Student: The target is a DUF3060 domain-containing protein from the Telluria group, possibly just one domain of it: MNSTSHKFAVAAAAMIMMTSAYARQDDAVGEVEMTDKVISISGSGHQRTVACDGRKLELAGTDNVITATGVCSAVEILGVKNTVSVEVKPKGKLEVTGADHTVTWKSEGKITQSVAGVGHKITRVK

The starting design is a 94-residue minibinder: SKRKKYSKQYFQGMLKVLKKLIERYKKAKENGDKENVKIMKIIIKKFIRYMLRQMKNRGKPKDVKDILKELSKLVGDLDDEDILSYYKELLKEA

Modelled complex:
């Protein structure tokens, strides 16, 4: 009987290193879920870079630092003390609800912006 | 493609966020900060609505049952008639 487990250390070590790096940046409860149309982030204390690539970015959380690369079709930020950097497509929507969010955004054209709450710092950049 | 269901961990993350929002709400009440109380009630109500919608659209039935039990406890323990009434109305629509 084979009582000894076979280990594939080389492949496992590489996967563990990449997983550990992402896990250390995201040590809060929650998850990033992705579909072909939406990137949905829940939880607290995420520090992540995600590629929007035409998707909607939804963030529901606290104390998250999110850098979105590529162009987002829309952005919704709900919670407290989130820091977000995004590009929003022309005619896209940026919705910010909560307290003490810091949002840096850019766009090649006009967008619809909806802001509710207090203490936000929302800055358009070139 | 088919509508992808989210993990239980996603919804557990939402519960953690709601607990933090409730803590800020309670602190504002304790400090007599009426303006912050009003704002935190709006945020909490919107967060509950968003959470229920995500559970309906993206939750697996077994996970939703567990998460809803915890959510209902949090709202009930909050002792806020406005939020509780709003929550009950949202549940009727689900």
């Amino acid at each position: 009987m084979n009582s000894t487990s076979h280990k594939f250390a080389v492949a496992a070590a590489a996967m563990i290193m990449m997983t550990s790096a992402y896990a250390r940046q995201d040590d809060a409860v929650g998850e990033v879920e992705m579909t072909d149309k939406v990137i949905s982030i829940s939880g607290s204390g995420h520090q992540r870079t995600v590629a929007c690539d035409g998707r909607k970015l939804e963030l529901a959380g606290t104390d998250n630092v999110i850098t979105a690369t590529g162009v987002c079709s829309a952005v919704e930020i709900l919670g407290v003390k989130n820091t977000v950097s995004v590009e929003v497509k022309p005619k896209g929507k940026l919705e910010v609800t909560g307290a003490d969010h810091t949002v840096t955004w850019k766009s090649e054209g006009k967008i619809t912006q909806s802001v509710a709450g207090v203490g936000h710092k929302i800055t358009r950049v070139k | 493609s088919k509508r992808k269901k989210y993990s239980k961990q996603y919804f557990q993350g939402m519960l953690k966020v709601l607990k933090k929002l409730i803590e800020r709400y309670k602190k504002a009440k304790e400090n007599g900060d009426k303006e912050n109380v009003k704002i935190m009630k709006i945020i909490i109500k919107k967060f509950i609505r968003y959470m229920l919608r995500q559970m309906k659209n993206r939750g697996k039935p077994k996970d939703v049952k567990d998460i809803l039990k915890e959510l209902s406890k949090l709202v009930g323990d909050l002792d806020d008639e406005d939020i509780l009434s709003y929550y009950k109305e949202l549940l009727k629509e689900a």

Where do they meet?

Tutor: On a target surface of strands and adjoining loops. The binder's opening loop lies by target E33 and S40, its first helix passes target G43, G61 and V80, and its second covers target A60, L78 and G98. Every structure and binding effect here is computed, not measured.

Student: What does G13→V do? This glycine in the binder's first helix only grazes target V29, G30, S42 and G43.

Tutor: The design scores below the start and has no reliable pose. Glycine probably lets the helix approach the target closely, leaving little room for a branched side chain.

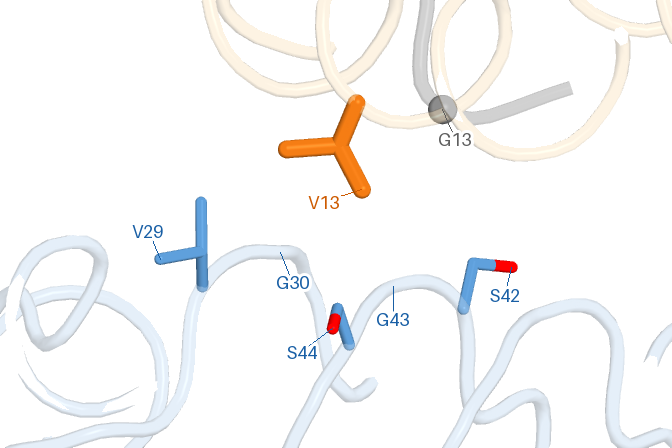
G13→V near target V29, G30, S42 and G43, with the old side chain gray, the new one orange and target residues blue. Here and below, any dashes link polar atoms that lie close in one sampled model; some don't hold up in repeat predictions, and the text doesn't count them.

Student: On the same helix, binder K16 rests against target V29. What about K16→D?

Tutor: It is a poorer predicted binder, with an uncertain placement. Aspartate is shorter and reverses the charge, which may suit this acidic stretch of the target badly.

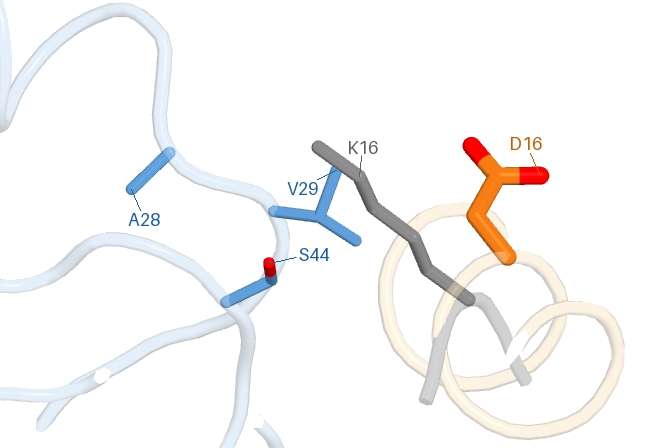
K16→D with target A28, V29 and S44.

Student: R58→S changes a residue in the binder's second helix that just brushes target T35.

Tutor: The predicted effect is negative, and no dependable pose emerges. So faint a contact does not explain the loss.

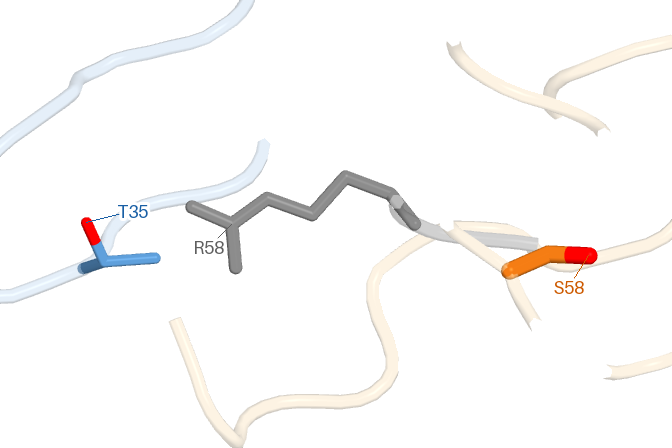
R58→S beside target T35.

Student: In the binder's opening loop, S7 hydrogen-bonds to target E33 through both backbone and side chain. How does S7→N fare?

Tutor: It scores below the start, without a trustworthy pose. Asparagine can donate hydrogen bonds too, but perhaps only the short serine reaches the carboxylate at the same distance as the backbone does.

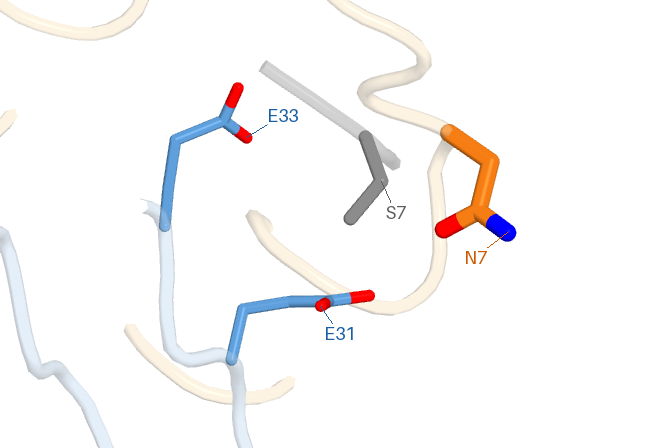
S7→N with target E31 and E33.

Student: Binder Y50, in the second helix, hydrogen-bonds to target E58 and lies on target A60 and L78. What happens with Y50→F?

Tutor: This is a far better predicted binder and becomes the incumbent, the best design so far. The ring keeps target A60 and L78 and also packs against E58 and E76. Binder Q54 now hydrogen-bonds to target E58, while binder K20 loses a salt bridge to target D63. Without its hydroxyl, the ring probably settles better on this patch, with glutamine supplying the polar partner.

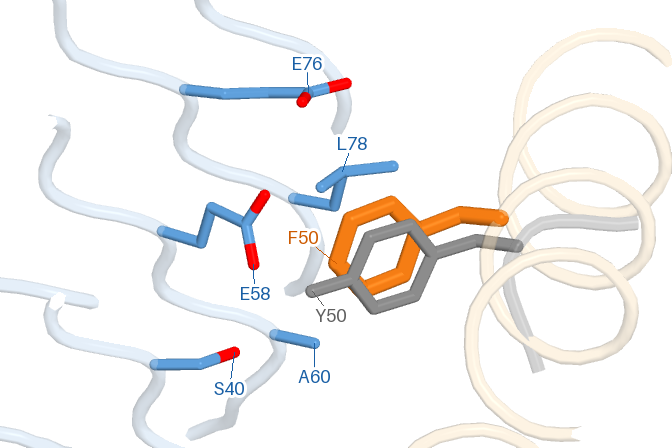
Y50→F among target S40, E58, A60, E76 and L78.

Student: With F50 carried forward, what about Y10→L? This first-helix tyrosine packs against target E33, S40 and S42, hydrogen-bonding to S40 and, through its backbone, to S42.

Tutor: It scores far below the incumbent. Leucine touches target E31, E33 and S42, but the hydrogen bonds go. Binder I43 gains target T97, yet binder K4, L21 and F50 each lose some packing. The broad ring and its hydroxyl seem to help seat the whole binder.

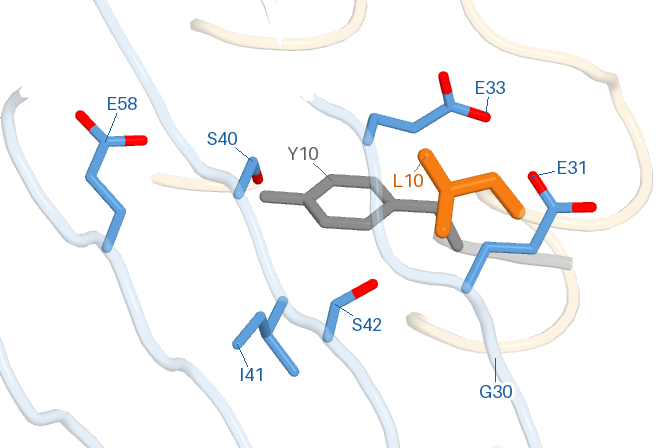
Y10→L with target E31, E33, S40 and S42.

Student: Binder I43, in the second helix, sits on target G98. What does I43→F give?

Tutor: A large negative predicted effect and no credible pose. A target glycine leaves the backbone exposed for close packing, and a rigid ring may be too bulky there.

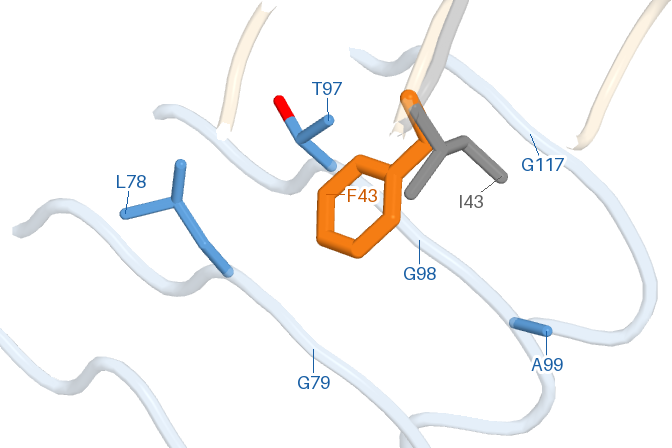
I43→F, laid onto the earlier design's pose, near target T97, G98, A99 and G117.

Student: One turn along, binder F47 contacts target A60. And F47→H?

Tutor: It scores about level with the incumbent, which stays. Histidine only skims target A60 and L78, suggesting that this position tolerates a smaller, more polar ring.

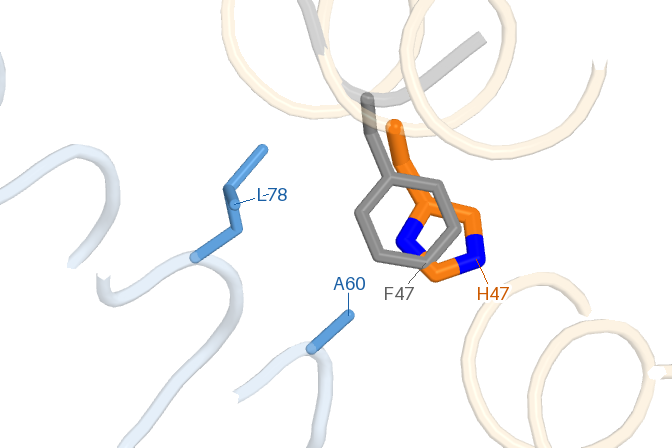
F47→H beside target A60 and L78.

Student: Binder R53, also in the second helix, forms a salt bridge with target E76 but lies near the positive target K56. How does R53→L do?

Tutor: It is a much poorer predicted binder. Leucine makes no lasting contact, and binder F50 loses its packing on target E76 and L78. The salt bridge apparently outweighs the nearby repulsion and may hold the phenylalanine in place.

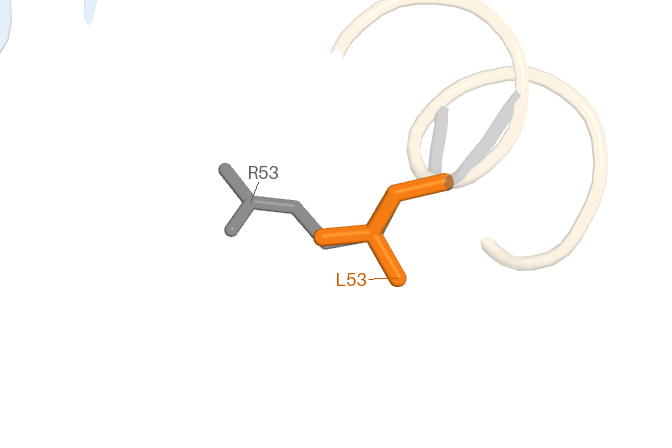
R53→L, with the old binder laid onto the new pose and no target residue close enough to be drawn.

Student: What about Y6→V in the binder's opening loop, where tyrosine leans on target E33 and S40?

Tutor: It scores below the incumbent. Valine keeps only target E33. Binder K4 loses its hydrogen bond to the target M34 backbone, and binder Y10 loses its bond to target S40 and its packing on E33. New contacts from binder Y10, I43 and R58 do not compensate. The longer ring probably braces the loop against the strands.

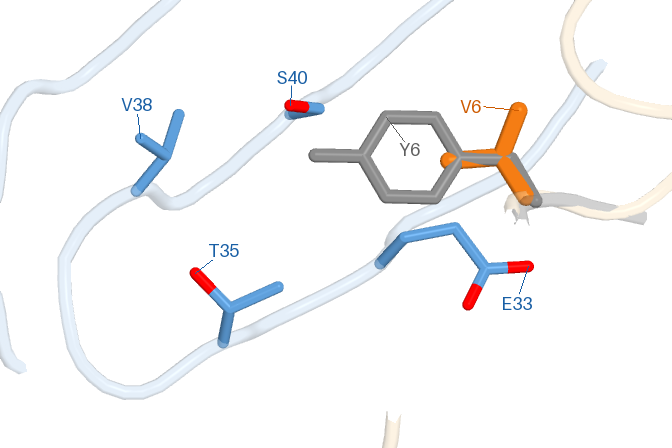
Y6→V with target E33, T35, V38 and S40.

Student: How does I43→Q fare, replacing the binder isoleucine over target G98?

Tutor: The predicted effect is strongly negative, and the pose is unreliable. Glutamine is flexible, so ring bulk cannot be the whole story at this position. Burying a polar amide may be costly too.

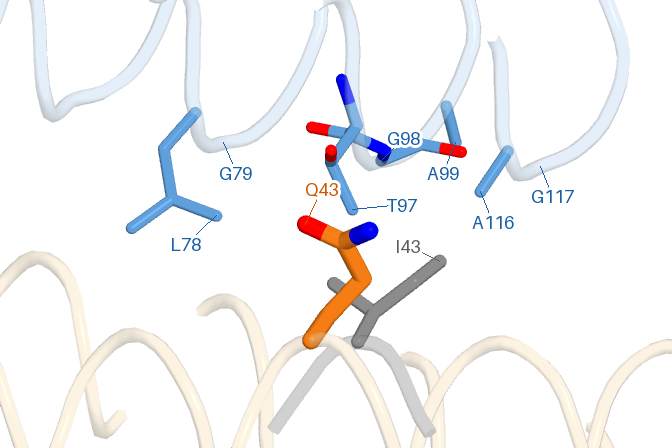
I43→Q near target L78, T97, G98 and G117.

Student: And I43→D, at that same contact with target G98?

Tutor: It scores far below the incumbent, again with no convincing placement. Aspartate would put a charge where a hydrocarbon packs. Together, these substitutions suggest a need for both isoleucine's shape and its nonpolar character.

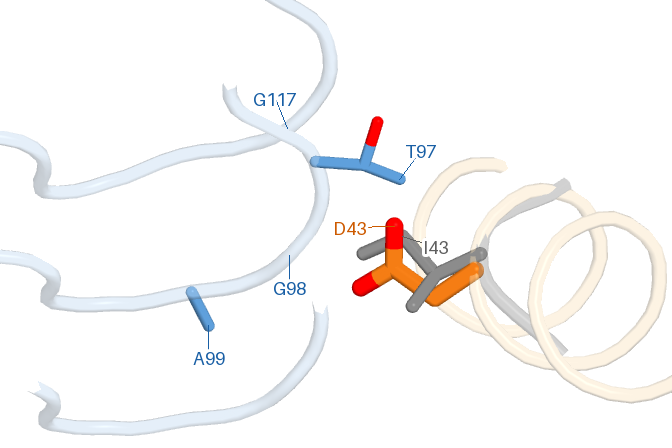
I43→D, laid onto the earlier design's pose, near target T97, G98, A99 and G117.

Student: What does G13→V do with F50 present? The binder glycine still only grazes target V29, G30, S42 and G43.

Tutor: The design is a far poorer predicted binder than the incumbent, with no settled pose. Improved packing in the second helix does not seem to relieve the likely crowding in the first.

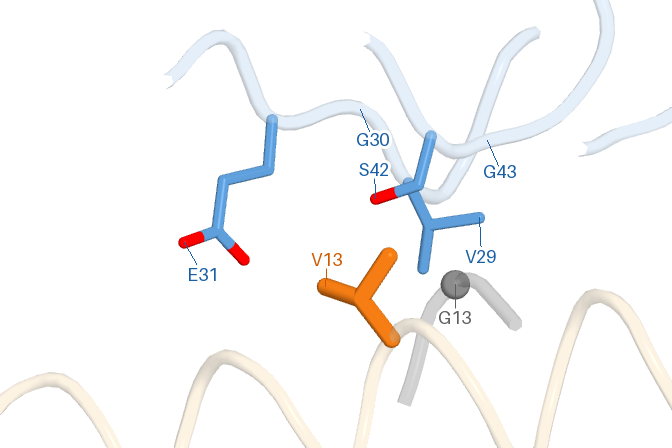
G13→V with target V29, G30, E31, S42 and G43.

Student: R53→E reverses the binder charge that pairs with target E76 and sits near target K56. What follows?

Tutor: A large negative predicted effect, and no pose to rely on. Glutamate could in principle attract target K56, but it would repel E76. As with leucine, losing the positive partner for E76 is the likely common cause.

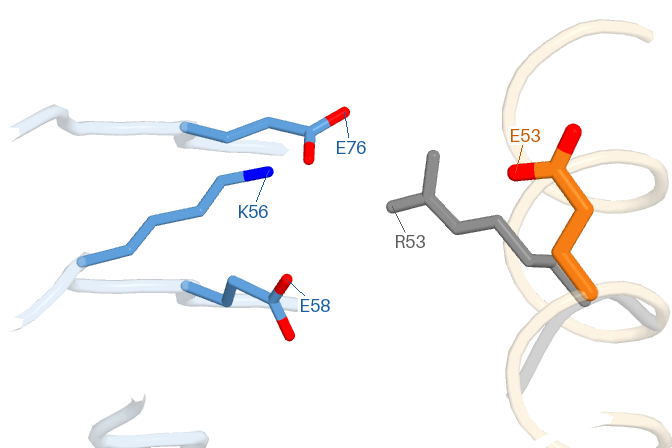
R53→E with target K56, E58 and E76.

Student: Binder V17, in the first helix, nestles against target G43, A60, G61 and T62. What about V17→T?

Tutor: It is a better predicted binder and becomes the incumbent. Threonine packs on target A60 and G61 and hydrogen-bonds to the A60 backbone. Binder Y6 replaces Y10 as the hydrogen-bond partner of target S40, while binder Y10 gains target I41 and binder K46 gains target A116. Threonine is nearly valine's shape, so it probably keeps the fit while satisfying an exposed backbone group.

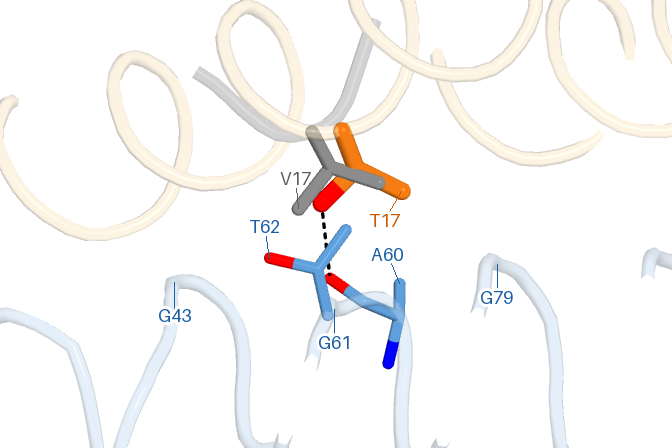
V17→T among target G43, A60, G61 and T62.

Student: With F50 and T17 in place, what does P61→D do? This proline in the binder's third helix has no persistent target contact.

Tutor: It scores below the incumbent. Aspartate makes no stable contact either, yet binder K4 loses its links to target E33 and M34, and binder Y6 its hydrogen bond to target S40. Direct contacts cannot explain this, though proline may help shape the binder.

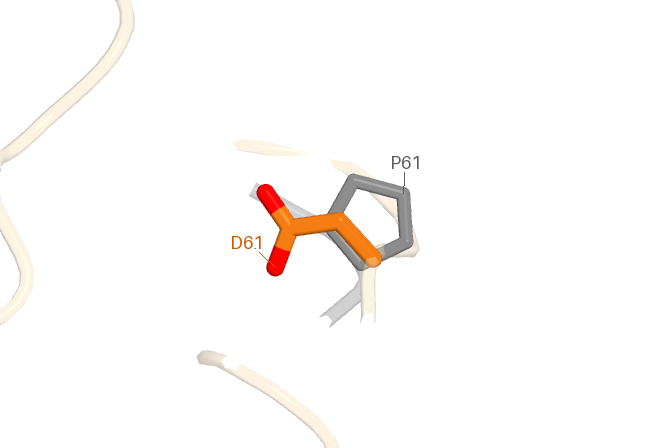
P61→D, with no target residue close enough to be drawn.

Student: Which design comes out best overall?

Tutor: The one carrying V17→T + Y50→F, a far better predicted binder than the start, with a confidently modelled interface: SKRKKYSKQYFQGMLKTLKKLIERYKKAKENGDKENVKIMKIIIKKFIRFMLRQMKNRGKPKDVKDILKELSKLVGDLDDEDILSYYKELLKEA

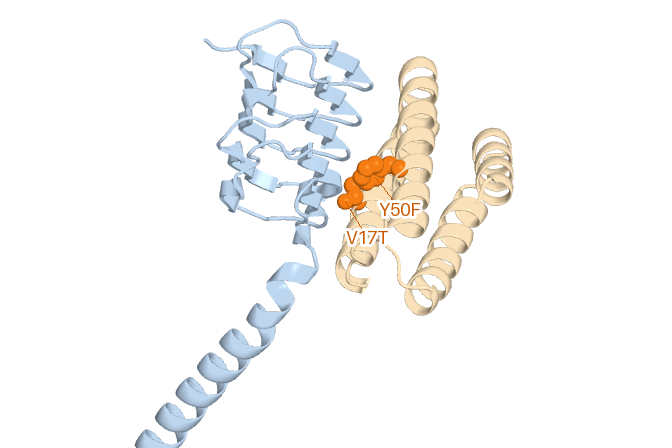
The whole final complex, with the target pale blue, the binder pale orange and the side chains that differ from the start as orange spheres.

Student: So what does this target want from a binder?

Tutor: On the binder's second helix, the predictions favor phenylalanine at 50 over target A60 and L78, arginine at 53 paired with target E76, and isoleucine at 43 against target G98. Position 47 accepts phenylalanine or histidine. On the first helix, they favor tyrosine at 10 across target S40 and S42, glycine at 13, lysine at 16, which pairs with target E31 in the final model, and threonine at 17 bonded to the target A60 backbone. In the opening loop, Y6 and S7 hold target S40 and E33.

They disfavor a hydroxyl on ring 50, aromatic or polar replacements at 43, loss of the positive charge at 16 or 53, valine at 13, asparagine at 7, and smaller aliphatic residues for either tyrosine at 6 or 10. They also favor keeping binder R58 and P61, although their contacts do not show why.